The surface that this nanobody covers on its target, an archaeal DUF115 domain-containing protein, is made of strand residues flanked by helices and their connecting loops. Acidic side chains gather along one stretch, lysines lie along another, and isoleucines supply some nonpolar surface among the charges.

Target sequence: MIFNKTKFGKIWIDQNKYKHDIYLYPDGTIEKRDKSHSPRIGGHRSLSEWEINKILEQNPEIVIIGMGQSGVLPFTEKVEEILDKLDNRDDIEVIKGNTPDILDKTNNALTSGKKVAGIFHTTC

Starting nanobody sequence: EVQLVESGGGLVQPGGSLTLSCAASGFTFSQYKMAWYRQAPGKKRELVAFIRRGGFPLYMDSVKGRFTISRDNAKNSVYLQMNSLRAEDTAVYYCAAERSLFDPDSWGQGTLVTVSS

The predicted pose of the binder on its target:
């Protein structure tokens, strides 16, 4: 699996073009992001606790968070706390960044032999 | 000032072994994750092995089962035991201090490992 490129509202993975935000699961499944549980912060749909729990279900060792082309994906205070706790564990790595900037790190993670999950915001 | 000083590189025959060491100073070593990267001529610098603050390692598939990363927080040192060396392991090996995987804050000067008959 190779994350090839991203542009506003789009991400290319292998031979597929996705015109929306996606989840990546450790089994290699790609799913369309569900924003229905995401409250708005500053006019933007936030990363929800429901979403964090969803990508953690398969016990990933590496979690990728693509924060959009300009890094505008907001977090609630509760999600910030969850991510801080994950970052302090010795059995999981959290990688955050602007979505164009994390594709290489995502590809490196996918070749590590570790279980990888992620959320990729593709717009702002 | 952060300093990372690698040692232990050299010339070795295929199938041989080397131990690389990295001495760290200028930061709180126990608060950092540590890594070994390598760069072969004409290639990108790539992660080899990563070790968390508590000593739990992560290996790239190319070295899994042959290399062992370890750390000694009392000596501010990280080590790479390299066994069953192959010609493709020939590279300059760099010690790195990281807060996050694939995101090094600081690098050493490197130590050359040459695997050749």
């Amino acid at each position: 699996m190779i994350f090839n490129k991203t542009k506003f509202g789009k991400i290319w993975i292998d031979q597929n073009k996705y015109k929306h935000d996606i989840y990546l699961y450790p089994d290699g499944t790609i799913e369309k992001r569900d924003k229905s549980h995401s409250p708005r912060i500053g006019g933007h749909r936030s990363l929800s606790e429901w979403e964090i729990n969803k990508i953690l279900e398969q016990n990933p060792e590496i979690v990728i968070i693509g924060m959009g082309q300009s890094g505008v994906l907001p977090f609630t205070e509760k999600v910030e706390e969850i991510l801080d706790k994950l970052d302090n564990r010795d059995d999981i790595e959290v990688i955050k960044g602007n979505t164009p900037d994390i594709l290489d790190k995502t590809n490196n993670a996918l070749t590590s032999g570790k279980k990888v999950a992620g959320i990729f915001h593709t717009t702002c | 000032e952060v300093q990372l000083v690698e040692s232990g590189g050299g010339l070795v025959q295929p199938g041989g072994s080397l131990t690389l060491s990295c001495a760290a100073s200028g930061f709180t070593f126990s608060q950092y994750k540590m890594a070994w990267y390598r760069q072969a001529p004409g290639k990108k610098r790539e992660l080899v092995a990563f070790i968390r603050r508590g000593g739990f390692p992560l290996y790239m598939d190319s070295v899994k089962g042959r290399f062992t990363i370890s750390r000694d927080n009392a000596k501010n040192s990280v080590y790479l035991q390299m066994n069953s060396l192959r010609a493709e392991d020939t590279a300059v090996y760099y010690c790195a201090a990281e807060r996050s995987l694939f995101d090094p804050d600081s690098w050493g000067q490197g130590t050359l490992v040459t695997v050749s008959s």

Every structure and outcome here is computed, so "stronger" and "weaker" describe predicted interface quality, untested by experiment. Residues are numbered sequentially along each chain, not by an antibody scheme. Each mutant is made from the running best, initially the starting nanobody, and compared with it.

The first mutant carries Arg52→Tyr in the binder's CDR2, and its predicted binding is much weaker. The arginine lies against target Asp90, hydrogen-bonds to that residue's backbone and forms a salt bridge with target Glu93. Tyrosine replaces a flexible, positive side chain with a broad, neutral ring, which may fit poorly beside this acidic loop. The mutant cannot be placed reliably on the target, so its own contacts are unknown. Arg52 stays.

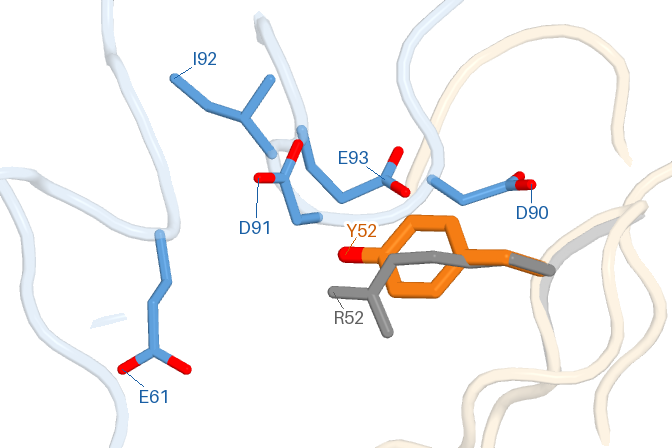
Arg52→Tyr is laid onto the earlier design's pose near target Asp90, Asp91 and Glu93, with the old side chain gray, the new one orange and target residues blue. In every panel, a dashed line is a polar contact in that particular model; the text follows the consensus of the predictions, so the two can differ.

Combining Phe56→His in CDR2 with Leu101→Tyr in CDR3 makes predicted binding far weaker. Binder Phe56 rests on target Asp90, while binder Leu101 nestles against target Ile62, Glu93 and Ile95. Leucine suits the two isoleucines, and a larger ring with a polar tip could be hard to accommodate there. However, no dependable model of the complex emerges, and this mutant alone cannot tell us which substitution does the harm. The pair is dropped.

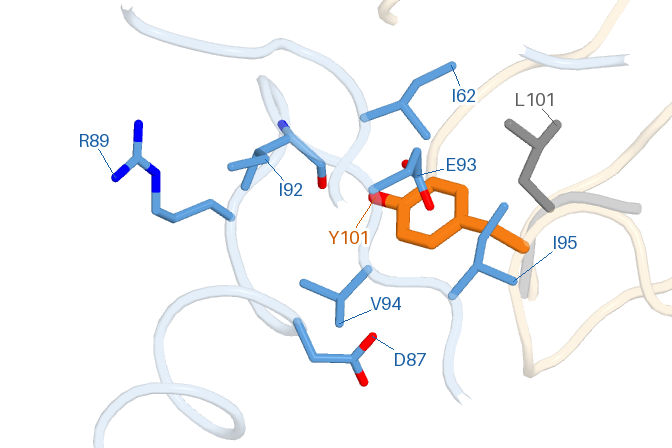
Leu101→Tyr is superimposed on the earlier pose among target residues including Ile62, Glu93 and Ile95.

With Phe102→His in CDR3, predicted binding weakens sharply. The phenylalanine ring spans target Ile95 on a strand and Lys105, Asn108 and Ala109 on a helix. Histidine is also aromatic, but it is smaller and its nitrogens need hydrogen-bond partners, so it is probably a poor cover for the hydrocarbon parts of this patch. The mutant's position on the target is uncertain, and Phe102 is retained.

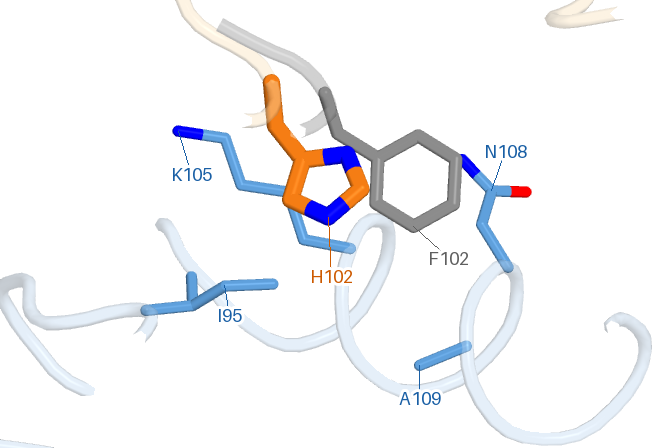
Phe102→His is overlaid on the earlier pose beside target Ile95, Lys105, Asn108 and Ala109.

Arg52→Pro, in CDR2, gives much weaker predicted binding. Proline cannot reproduce the arginine's salt bridge to target Glu93 or donate a hydrogen bond to the backbone of target Asp90. Its ring also restricts the binder's own backbone and may distort CDR2, although without a trustworthy pose that remains an inference. The starting nanobody is still the running best.

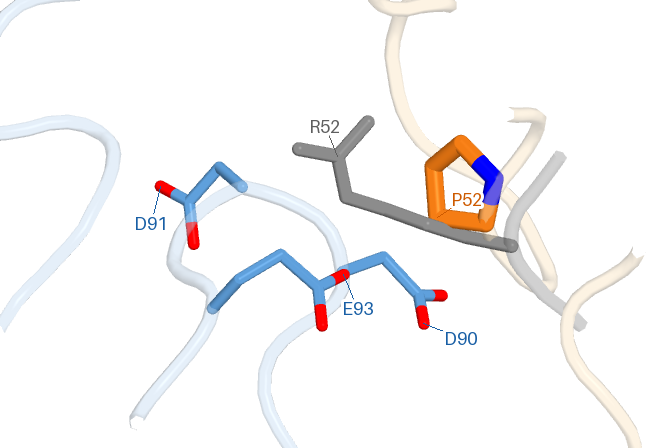
Arg52→Pro is shown with target Asp90, Asp91 and Glu93.

The next mutant has Phe56→His alone, and predicted binding is stronger. Where the phenylalanine presses against target Asp90, the histidine only grazes it, so added contact does not explain the gain. A plausible reading is that a charged aspartate is better off beside a polar neighbor than under a nonpolar ring. The result also points to Tyr101 as the likely problem in the earlier pair. This mutant becomes the running best.

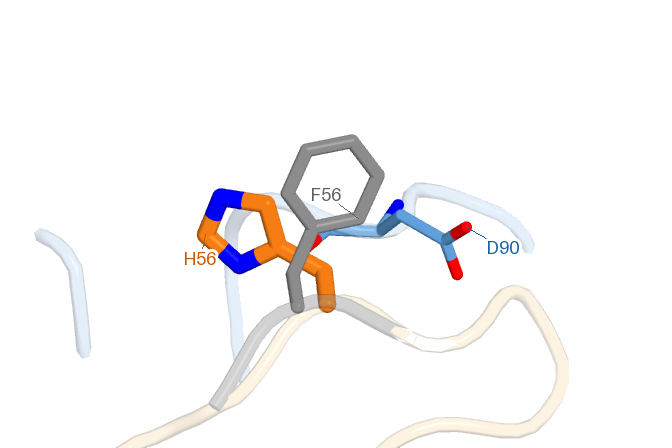
Phe56→His is shown next to target Asp90.

Ser100→Gln in CDR3 strengthens predicted binding. The short serine scarcely reaches target Val94. Glutamine extends far enough to lie against target Ile95 and hydrogen-bond to the backbone of target Lys96, and binder Asp103 now also leans on target Lys105. Glutamine seems to suit this strand because it offers both a hydrocarbon stem for packing and an amide for hydrogen bonding. Gln100 joins His56 in the running best.

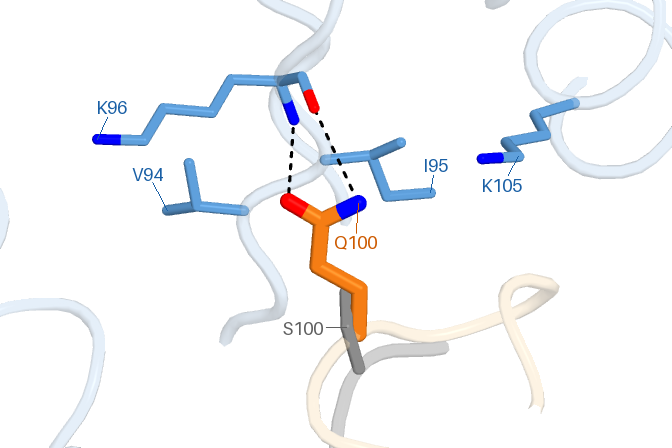
Ser100→Gln appears with target Val94, Ile95, Lys96 and Lys105.

At the same position, Gln100→Ile leaves predicted binding far weaker. Isoleucine still contacts target Ile95, but the hydrogen bond to the target's Lys96 backbone is gone. The losses spread further: binder Leu101 comes off target Ile95, and binder Lys33 and Arg53 lose the salt bridges they make to target Asp87 in the running best. A side chain that branches close to the backbone may shift how the whole nanobody sits. Gln100 is kept.

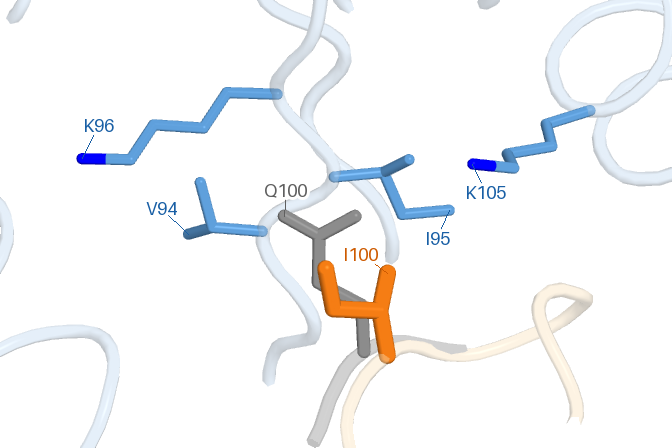
Gln100→Ile is drawn beside target Val94, Ile95, Lys96 and Lys105.

Arg52→Gly removes a CDR2 side chain altogether, and predicted binding is about the same. The arginine's packing and polar bonds with target Asp90 and Glu93 disappear, leaving only a faint contact with Asp90. Meanwhile, binder Arg53, Gly54 and Gly55 gain backbone hydrogen bonds to that aspartate, which probably compensate. Losing arginine's contacts therefore cannot by itself explain the tyrosine and proline results; perhaps those residues also prevent the loop from adjusting as it does with glycine. The running best keeps Arg52.

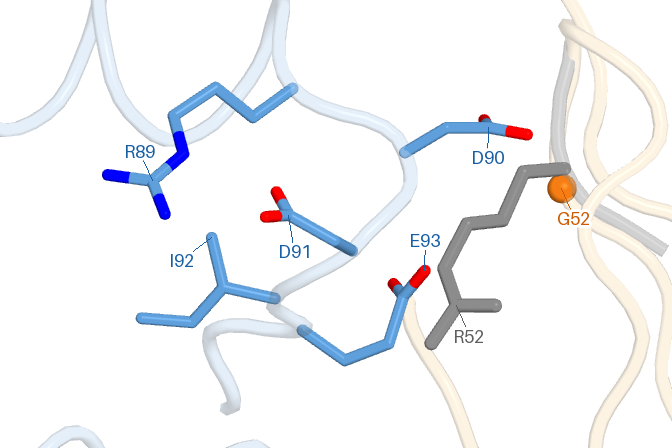
Arg52→Gly is shown along the target stretch from Arg89 to Glu93.

For Leu58→Glu in CDR2, predicted binding is much weaker. The leucine lies against target Lys114, and one might expect glutamate to form a salt bridge there, yet the prediction settles on no convincing complex. Remember that lysine is a hydrocarbon chain with a charge only at its tip. Position 58 may meet mainly the chain, where a carboxylate would shed water without gaining a partner. Leu58 remains.

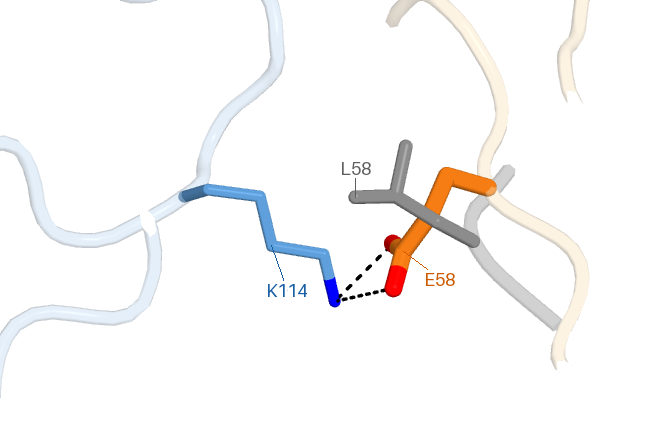
Leu58→Glu is shown beside target Lys114.

Gln100→Tyr in CDR3 greatly weakens predicted binding. Tyrosine can in principle both pack and hydrogen-bond, as the glutamine does with target Ile95 and Lys96, but its rigid ring holds the polar group at a different distance and angle. No reliable binding arrangement is found. Taken with serine and isoleucine, this suggests that the site favors reach, flexibility and a polar end together. The running best is unchanged.

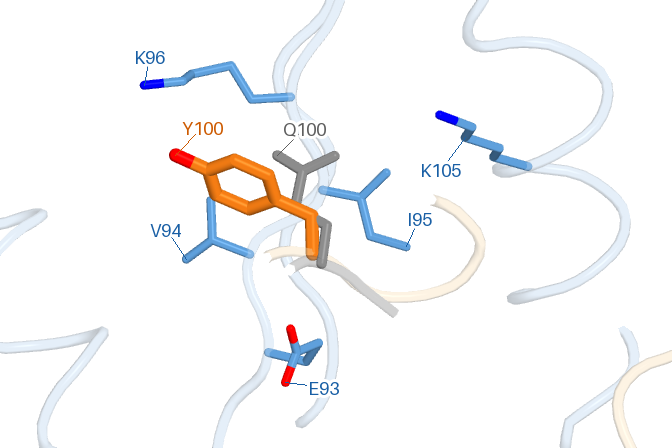
Gln100→Tyr appears with target Glu93, Val94, Ile95, Lys96 and Lys105.

A mutant pairing His56→Ser in CDR2 with Asp103→Ser in CDR3 has stronger predicted binding. In the model of the running best, His56 has come to touch and hydrogen-bond with target Asp90; Ser56 stays against that residue and bonds to its backbone. At binder position 103, packing and a salt bridge with target Lys105 give way to a hydrogen bond. Small polar side chains may fit these spots more easily, but the contacts do not clearly explain the gain, and neither substitution can take the credit alone. Both serines are carried forward.

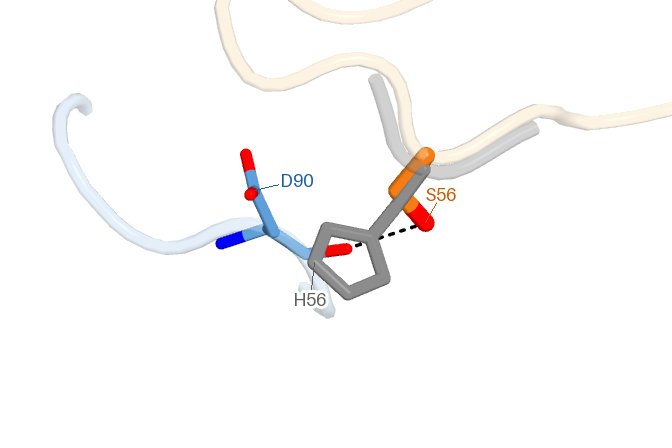
His56→Ser is drawn next to target Asp90.

Phe102→Asn in CDR3 results in far weaker predicted binding. A short amide has little of the nonpolar area that phenylalanine spreads over target Ile95, Lys105, Asn108 and Ala109, and the mutant cannot be positioned with confidence. Since histidine fares similarly, the likely requirement is a large hydrophobic side chain. Phe102 stays in place.

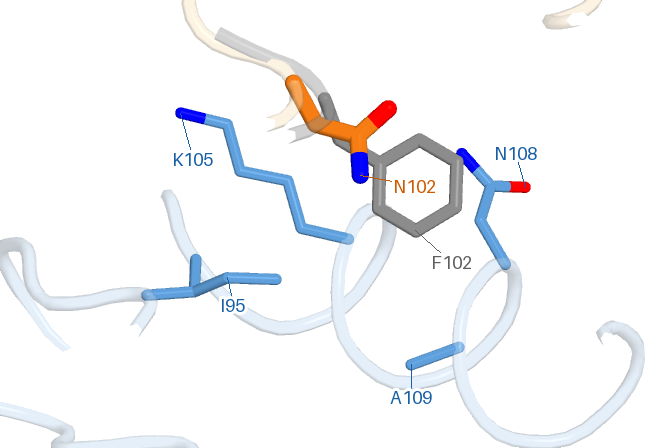
Phe102→Asn is laid onto the earlier pose with target Ile95, Lys105, Asn108 and Ala109.

After Ser103→Gln in CDR3, predicted binding is weaker. The serine hydrogen-bonds to target Lys105, whereas the glutamine merely rests against it. The longer side chain may carry its polar group past the place where it is useful. Notice that the same exchange helps at binder position 100: the best length depends on where the partner lies. Ser103 is retained.

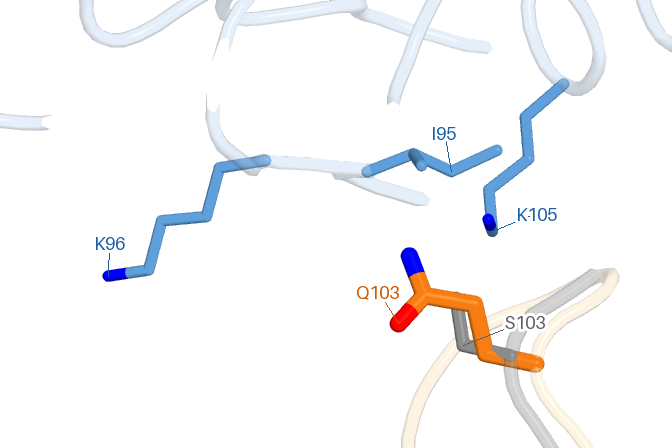
Ser103→Gln is shown near target Ile95, Lys96 and Lys105.

Together, Arg52→Gln in CDR2 and Ser103→Thr in CDR3 weaken predicted binding. Gln52 keeps the arginine's contacts with target Asp90, adds a hydrogen bond to the backbone of target Ile92, and replaces the salt bridge to target Glu93 with a hydrogen bond. Thr103 bonds to target Lys105 as serine does. Elsewhere, binder Lys33 settles against target Glu93, binder Gly54 and Gly55 gain backbone hydrogen bonds to target Asp90, and binder Lys64 is no longer close to the like charge of target Lys114. Most of this looks favorable, so the contacts explain the outcome poorly. The lost charge or threonine's extra methyl group could matter, but the two are not separated, and neither substitution is kept.

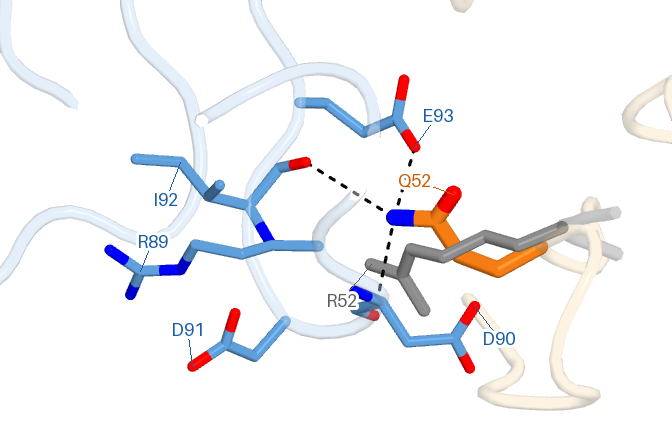
Arg52→Gln is drawn along target residues Arg89 to Glu93.

Leu58→Met in CDR2 leaves predicted binding essentially unchanged. Methionine lies against target Lys114 just as leucine does. Two differently shaped nonpolar side chains thus serve about equally while glutamate does not, which supports the idea of a mainly hydrophobic contact. The running best keeps Leu58.

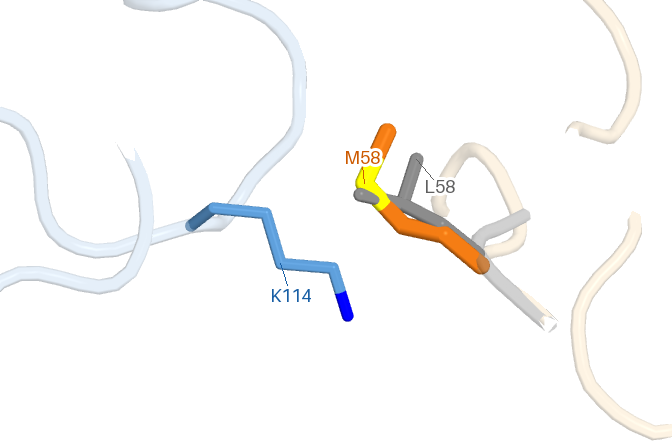
Leu58→Met appears beside target Lys114.

With Phe50→Asn and Arg53→Lys, both in CDR2, predicted binding becomes much weaker. Phe50 sits against target Glu93, which the smaller asparagine hardly reaches. Arg53 forms a salt bridge with target Asp87 and hydrogen-bonds to its backbone and to target Asn88, whereas lysine only brushes these residues and target Asp90. Binder Lys33 also loses its salt bridge to target Asp87, and binder Leu101 leaves target Ile62, although binder Ser56 gains a hydrogen bond to target Asp90. Lysine preserves the charge but lacks arginine's flat, branched group of donors, which may matter here. The loss cannot be assigned to either substitution alone, and both are discarded.

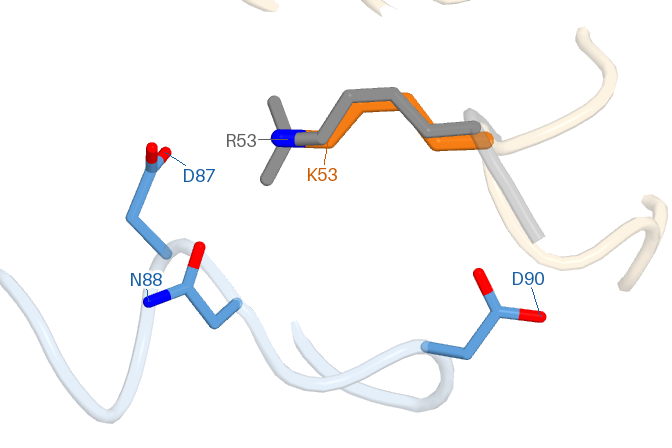
Arg53→Lys is shown with target Asp87, Asn88 and Asp90.

The best design overall differs from the start by Phe56→Ser, Ser100→Gln and Asp103→Ser. Its predicted binding is much stronger than that of the starting nanobody, though confidence in the modelled interface is only moderate.

Final nanobody sequence: EVQLVESGGGLVQPGGSLTLSCAASGFTFSQYKMAWYRQAPGKKRELVAFIRRGGSPLYMDSVKGRFTISRDNAKNSVYLQMNSLRAEDTAVYYCAAERQLFSPDSWGQGTLVTVSS

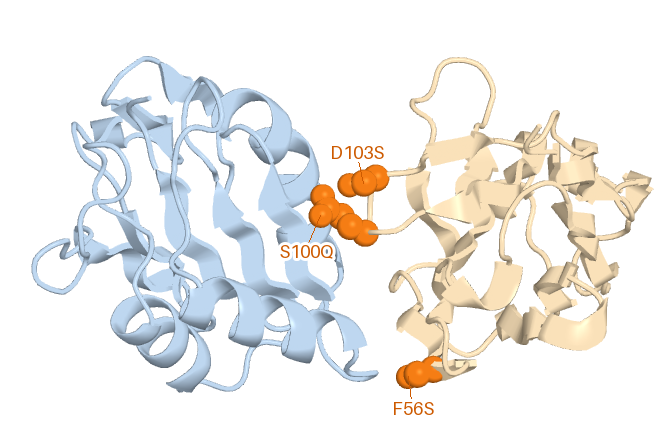
The whole final complex is shown with the target pale blue, the binder pale orange and the side chains that differ from the start as orange spheres.

Against this target, the predictions favor a hydrophobic CDR3 center with polar residues on either side. Binder Leu101 covers target Ile62 and Ile95, and binder Phe102 spans target Ile95 and the neighboring helix. A slender glutamine at binder position 100 reaches the target's Lys96 backbone, while a small serine at 103 meets target Lys105.

Along the target's acidic stretch, the favored design offers positive charges and hydrogen-bond donors: binder Lys33, Arg52 and Arg53 engage target Asp87 and Glu93 between them, with binder Phe50 also against Glu93. Glycine is tolerated at binder position 52, position 56 does better with a polar residue beside target Asp90, and position 58 accepts leucine or methionine against target Lys114.

In the binder, the predictions disfavor tyrosine or proline at 52, glutamate at 58, isoleucine or tyrosine at 100, smaller polar residues at 102, glutamine at 103 and probably tyrosine at 101. They also argue against pairing Asn50 with Lys53, or Gln52 with Thr103.